Mutating a minibinder against a bacterial S4 domain protein

Target, a bacterial RNA-binding S4 domain-containing protein: MQTSQVKIATEFIKLDALLKFSGVMETGGEAKEAIQGGKVRVNGEVCTMRGKKLRPGDVVELSGVRLTVQ

Starting binder, a 91-residue minibinder: NRRRRRRIRRRLMRIHRRIARPLMRIAALLARRQGSEVYNIVRQHLVQAEDVIDHMEEEPERTIEEIVEEILDYIRLAIETLIRFLRRLLQ

In silico complex, binder last:
């Protein structure tokens, strides 16, 4: 399990933007497919919403990578 | 309608990319002197502006004006970040 911290400069970041910003996904299309395909968990639960707002403390998991929003 | 909204999305994405490229180049230049923080913050704001454009077809309840205002807010934040770091460099 690879764990990374992602600092955000705004109140929140949307889920697909987080995946693209963190480098886990290169394109919005890749992020969309992974999220809508049920491969992404937010705070332990599968999330299929590309626009899910993530705030400091939220945890996103995908393919053995854990991203913690700061 | 959907067709008009899709056409506007395409135009907005093209405009965004033409704005974002030089802003990222400036951020990279500043980062060579001041570290990667400026680059990461500017990139984060520009990625979020792009995301607003990507979602506009899925949010028909939002007006084009509301969408453009949010895009411009992120662009403003990116530019303000560049200005802040440039001022820091010149002190």
């Amino acid at each position: 399990m690879q764990t990374s911290q992602v600092k955000i400069a705004t109140e929140f970041i949307k889920l697909d933007a987080l995946l693209k910003f963190s480098g886990v996904m290169e394109t919005g299309g890749e992020a969309k497919e992974a999220i809508q395909g049920g491969k992404v968990r937010v705070n332990g639960e599968v999330c299929t919403m590309r626009g899910k707002k993530l705030r400091p403390g939220d945890v996103v998991e995908l393919s053995g990578v854990r991203l913690t929003v700061q | 309608n959907r067709r008009r909204r899709r056409r506007i999305r395409r135009r907005l994405m093209r405009i965004h990319r033409r704005i974002a490229r030089p802003l990222m180049r400036i951020a990279a230049l500043l980062a060579r002197r001041q570290g990667s923080e400026v680059y990461n913050i500017v990139r984060q704001h520009l990625v979020q502006a792009e995301d607003v454009i990507d979602h506009m077809e899925e949010e028909p309840e939002r007006t084009i004006e509301e969408i453009v205002e949010e895009i411009l807010d992120y662009i403003r934040l990116a530019i303000e970040t560049l200005i802040r770091f440039l001022r820091r460099l010149l002190q």

The site on the target combines a nonpolar patch (I8, A9, I13, A17 and F21) with polar T10, acidic D16 and basic residues including K14, K20, K32 and R50. The binder meets it with its second helix. All structures here are computer predictions, and every outcome comes from evaluating the modelled interface, not from an experiment. Each round mutates the template, meaning the best design so far, and is compared with it.

1. Problem: Binder E59 sits in a loop and only grazes target K14. How does E59I compare with the starting template? Solution: It ranks far lower, and the variant cannot be placed reliably on the target. Losing a negative charge near a basic surface may matter, but so faint a contact does not explain the size of the drop.

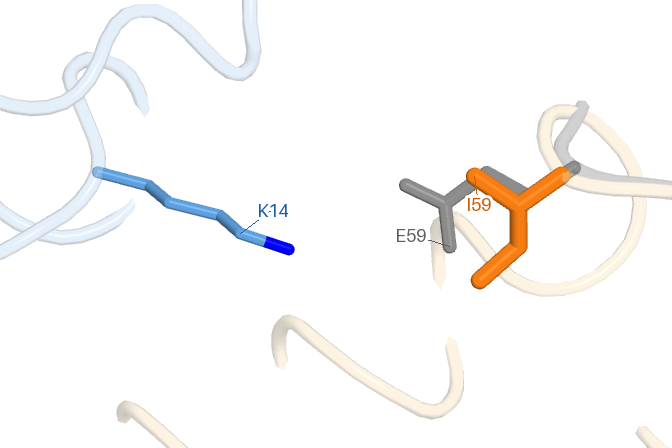
E59I overlaid on the template's pose near target K14, with the old side chain gray, the new one orange and the target residue blue. Only one of the repeated predictions is pictured each time, with dashes for its possible hydrogen bonds; only those that persist from model to model count as bonds in the text.

2. Problem: Binder E50, on helix 2, forms a salt bridge with target K20. What does E50A do? Solution: Predicted binding is much weaker. No dependable complex emerges, probably because alanine has neither the reach nor the charge to pair with the lysine.

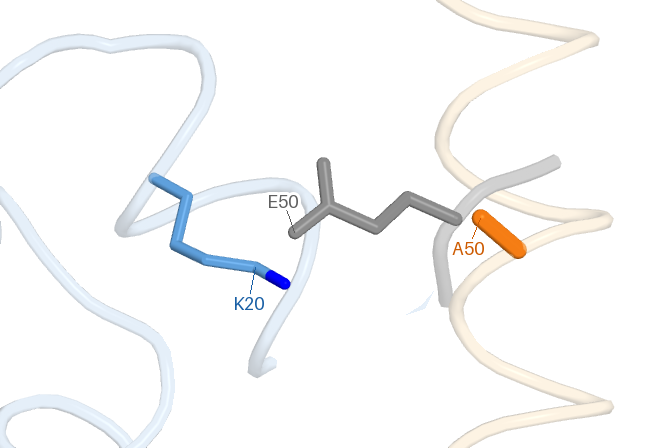
E50A, shown with target K20.

3. Problem: Binder V47, on helix 2, rests against target A17. What follows from V47W? Solution: The variant ranks far lower, and its placement is uncertain. Valine seems to occupy a tight space against the target's helix, where a bulky indole ring may not fit.

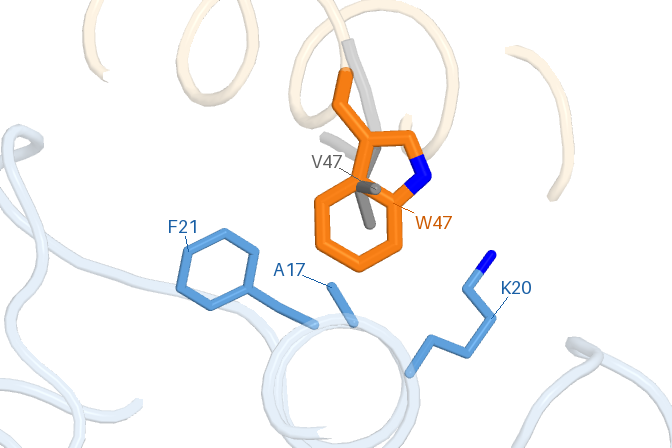
V47W beside target A17, K20 and F21.

4. Problem: E50K reverses the charge of the binder residue paired with target K20. How does it fare? Solution: It is predicted to bind far more weakly, with no trustworthy binding geometry. Lysine would face another lysine, and together with E50A this suggests that the position needs its acidic group.

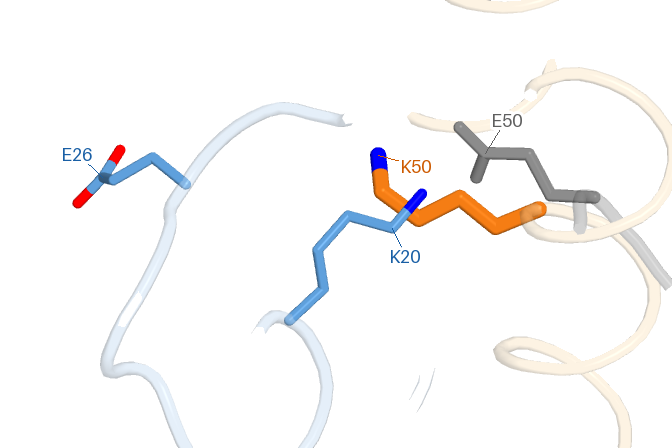
E50K, shown with target K20 and E26.

5. Problem: Binder Q48, on helix 2, hydrogen bonds to target T10 and lies against I13. What is the effect of Q48E? Solution: The design ranks far below the template, and its contacts cannot be read with confidence. Glutamate keeps glutamine's shape, so the likely costs are the lost hydrogen bond donor and a charge placed beside nonpolar I13.

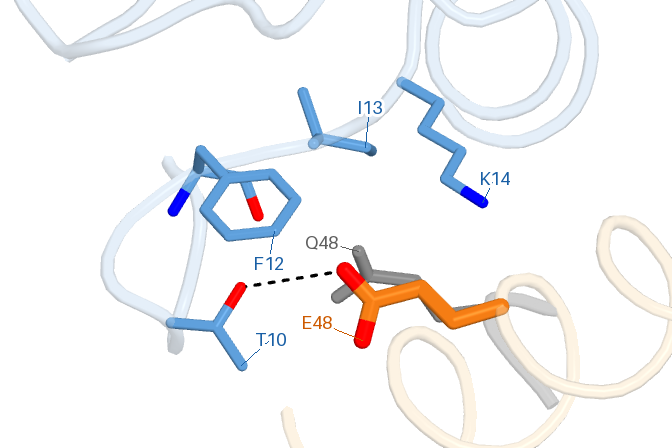
Q48E among target T10, F12, I13 and K14.

6. Problem: Binder Q44, on helix 2, hydrogen bonds to the backbone of target K7 and A9 and touches I8, A9, I13 and F21. What happens with Q44A? Solution: Predicted binding is far weaker, and the binder finds no convincing position. A methyl group is probably too small to cover this nonpolar patch, and offers nothing in exchange for the hydrogen bonds.

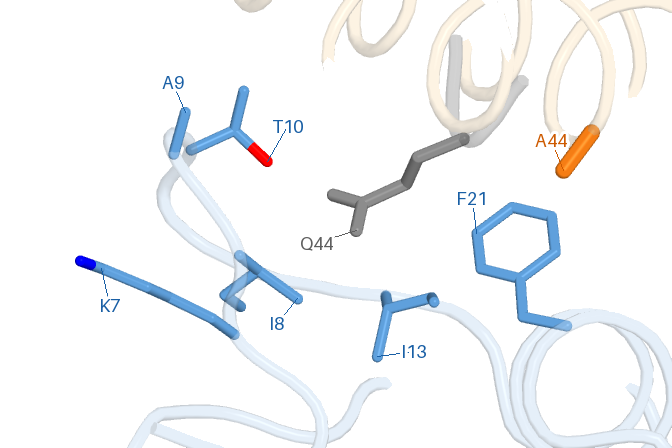
Q44A with target K7, I8, A9, T10, I13 and F21.

7. Problem: Binder I41, on helix 2, leans on target A9. How does I41V, which removes one carbon, compare? Solution: It ranks lower. The modelled complex is unreliable, but valine may simply fall short of a small alanine that isoleucine can reach.

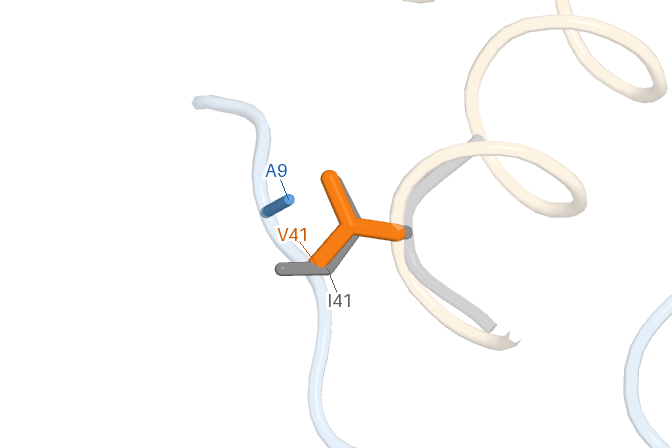
I41V next to target A9.

8. Problem: On helix 2, binder N40 brushes target F21, while Q44 spans the nonpolar patch and bonds to the target's backbone. What do N40Q and Q44G do together? Solution: The pair ranks far lower and leaves the binding mode unresolved. Glycine removes the side chain and tends to destabilize helices, a plausible cause given Q44A, although N40Q may contribute.

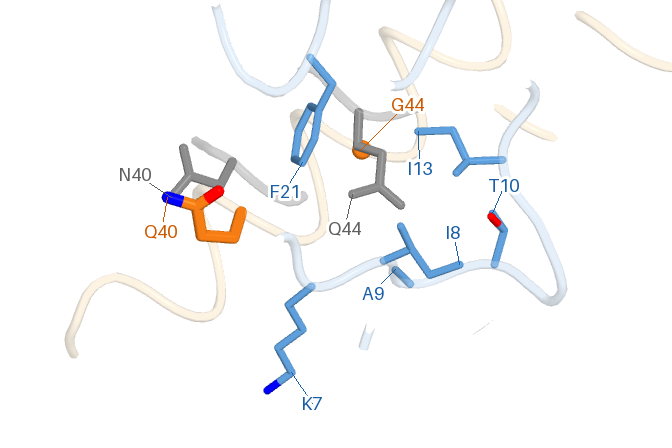
N40Q and Q44G with target K7, I8, A9, T10, I13 and F21.

9. Problem: Binder R43 lies against target F21 and hydrogen bonds to its backbone, and binder H45 lightly contacts target A9 and T10. How do the helix 2 mutations R43W and H45W fare? Solution: The variant is predicted to bind more weakly, with no well-defined placement. Either the loss of arginine's hydrogen bond or the added bulk could be responsible, and the two mutations cannot be judged separately.

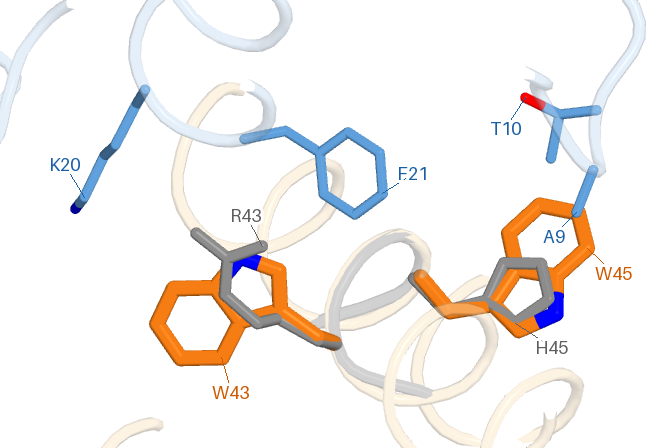
R43W and H45W overlaid on the template's pose, with target A9, T10, K20 and F21.

10. Problem: Binder E58, at the end of helix 2, makes a salt bridge with target R50. What does E58Q do? Solution: It ranks far lower, and no reliable interface is predicted. Glutamine is similar in size but neutral, which points to charge as the important property here.

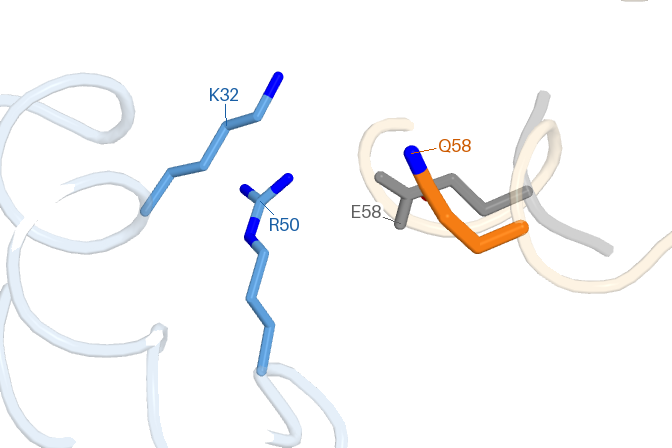
E58Q, shown with target K32 and R50.

11. Problem: Binder Q44 bonds to the backbone of target K7 and A9 while contacting I8, A9, I13 and F21. What is the result of Q44M? Solution: Predicted binding is stronger, and this variant becomes the template. M44 gives up the hydrogen bonds and the A9 contact but nestles against target I8, I13 and F21. A long, flexible, nonpolar side chain probably suits this patch because it fills the space without the cost of burying an amide.

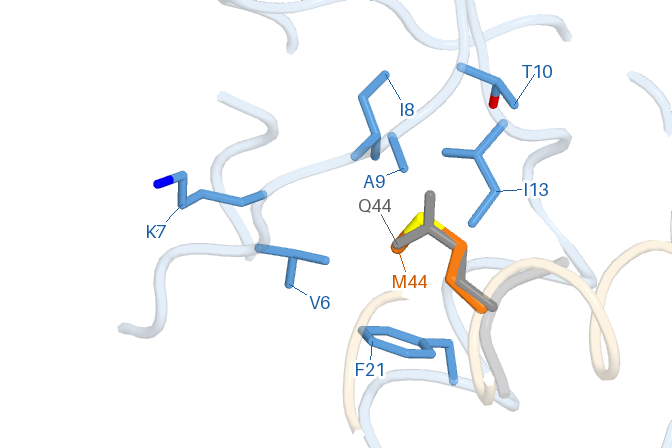
Q44M with target V6, K7, I8, A9, T10, I13 and F21.

12. Problem: In the template carrying M44, binder V47 touches target A17 and F21, and binder E50 pairs with target K20. How do V47M and E50D compare? Solution: Together they rank far lower, without a credible bound arrangement. Methionine may crowd the space that valine fits, or the shorter aspartate may reach K20 poorly. Neither mutation is tested alone.

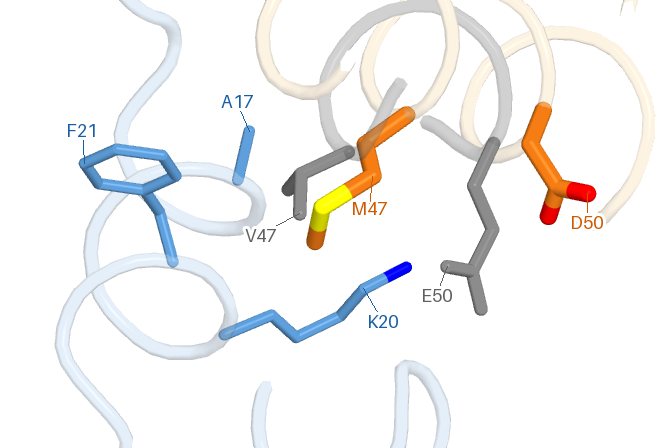
V47M and E50D beside target A17, K20 and F21.

13. Problem: On helix 2, binder D51 touches target A17 and sits near the like charge of D16, while binder E58 forms salt bridges with target K32 and R50. What follows from D51S with E58D? Solution: The design is predicted to bind much more tightly, and both mutations join M44 in the template. S51 hydrogen bonds to target D16, and D58 keeps the bridge to R50 but not to K32. Binder Q48 gains hydrogen bonds to the backbone of target F12 and K14, although binder D54 now lies near acidic D16. Relief of repulsion at position 51 is a plausible reason, but the gain belongs to the pair.

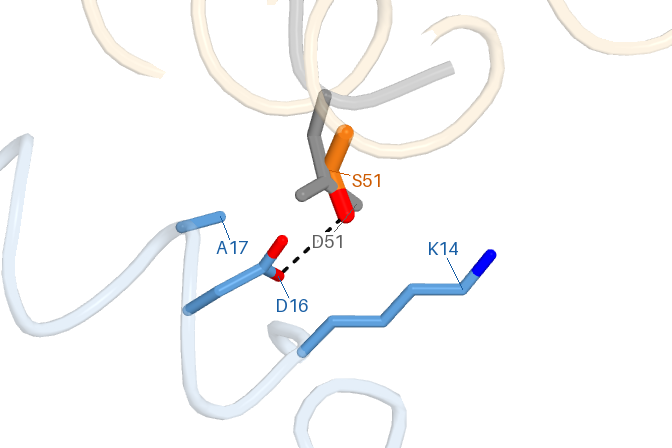
D51S with target K14, D16 and A17.

14. Problem: Binder L77, on helix 3, makes only glancing contact with target T10. What does L77I do? Solution: The variant ranks lower. I77 has no consistent contact with the target, while binder M44 picks up target A9 and binder H45 settles against T10. These contacts do not explain the loss; perhaps the β-branched isoleucine disturbs packing between the binder's helices.

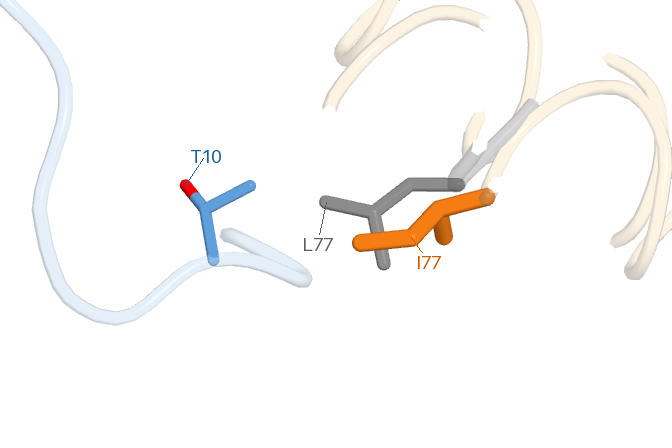
L77I, shown with target T10.

15. Problem: Binder H55, on helix 2, hydrogen bonds to target D16 and rests against D16 and R50. How does H55S fare? Solution: Predicted binding is essentially unchanged, so the template keeps H55. S55 hardly reaches either target residue, but binder E57 gains a salt bridge with R50, and binder D54 is no longer close to D16. These shifts may offset the lost contacts, or histidine may contribute little.

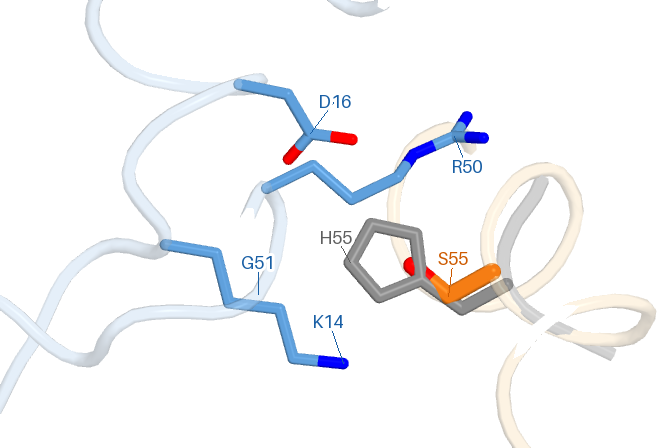
H55S among target K14, D16, R50 and G51.

16. Problem: Binder M44 covers target I8, I13 and F21. Binder Q48 touches I13 and hydrogen bonds to target T10 and the backbone of F12 and K14. What happens with M44R and Q48M? Solution: Predicted binding is far weaker, and the docking is uncertain. Arginine would bring a charge into the nonpolar patch, and methionine cannot reproduce glutamine's hydrogen bonds, so either or both may be at fault.

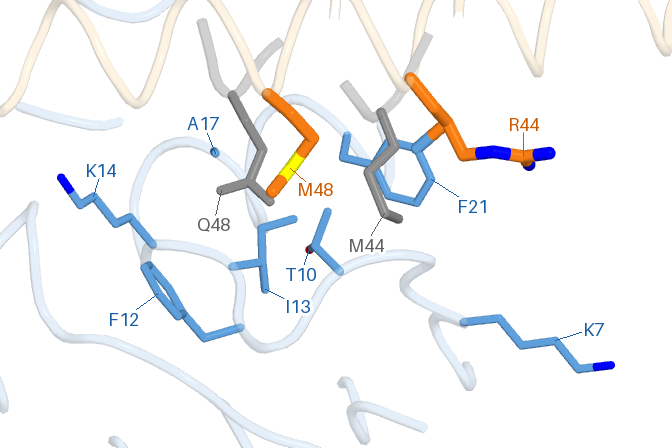
M44R and Q48M with target K7, T10, F12, I13, K14, A17 and F21.

17. Problem: Binder H55 lies against target D16 and R50, with a hydrogen bond to D16. What is the effect of H55R? Solution: It ranks higher and becomes the template. R55 forms a salt bridge with target D16 and lies along K14, D16, R50 and G51. Binder S51 trades its hydrogen bond to D16 for one to target K20 and touches A17, binder V47 gains contact with target F21, and binder D54 is no longer near D16. Arginine's reach and charge pairing, which serine lacks, appear to outweigh its closeness to positively charged K14.

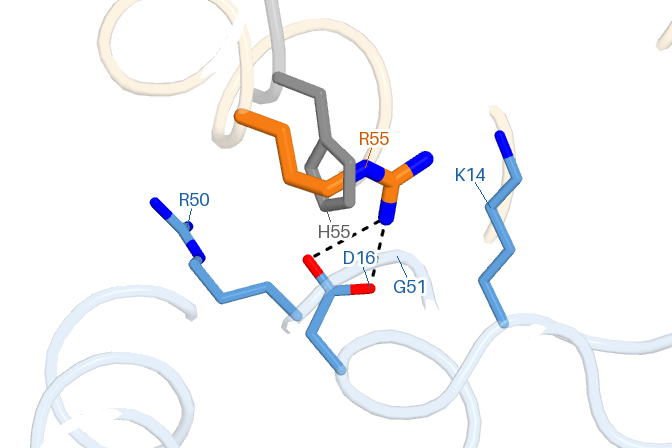
H55R among target K14, D16, R50 and G51.

The best design carries Q44M, D51S, H55R and E58D. It ranks far higher than the starting binder, and its interface is predicted with confidence.

Final sequence: NRRRRRRIRRRLMRIHRRIARPLMRIAALLARRQGSEVYNIVRMHLVQAESVIDRMEDEPERTIEEIVEEILDYIRLAIETLIRFLRRLLQ

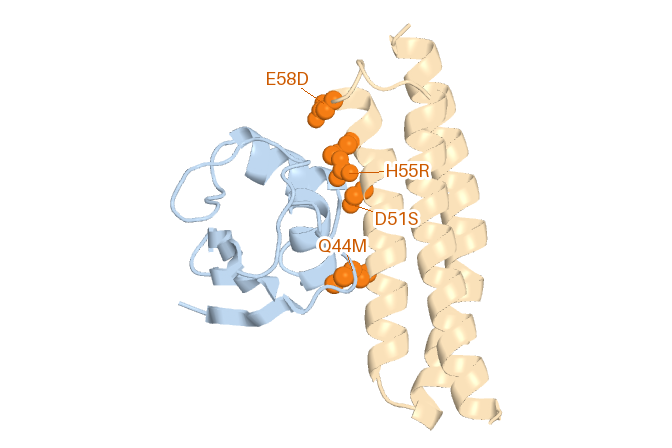
The whole final complex, with the target pale blue, the binder pale orange and the side chains that differ from the start as orange spheres.

The predictions favor a binder whose second helix matches both the nonpolar and the charged parts of this site. Over the nonpolar patch, they favor a long hydrophobic side chain at binder position 44, against target I8, I13 and F21, with isoleucine at 41 and compact valine at 47. Binder R43 and Q48 add hydrogen bonds to the target's backbone, and position 48 appears to need its neutral amide.

Over the charged part, they favor complementary side chains: glutamate at binder position 50 for target K20, an acid at 58 for target R50, and arginine at 55 for target D16. A small, neutral polar residue at 51 also seems to suit, though serine is tested only alongside D58. In the final model, binder D54, E57 and E70 form further salt bridges with target K20, K32 and K14, respectively.

The predictions argue against shrinking binder positions 41 or 44, adding bulk at 47, putting an acid at 48, or removing the negative charge at 50 or 58. A charge at 44 and tryptophans at 43 and 45 are also suspect, on the evidence of paired mutations. Binder E59 and L77 are best kept too, since replacing either with isoleucine weakens predicted binding despite their marginal contact with the target.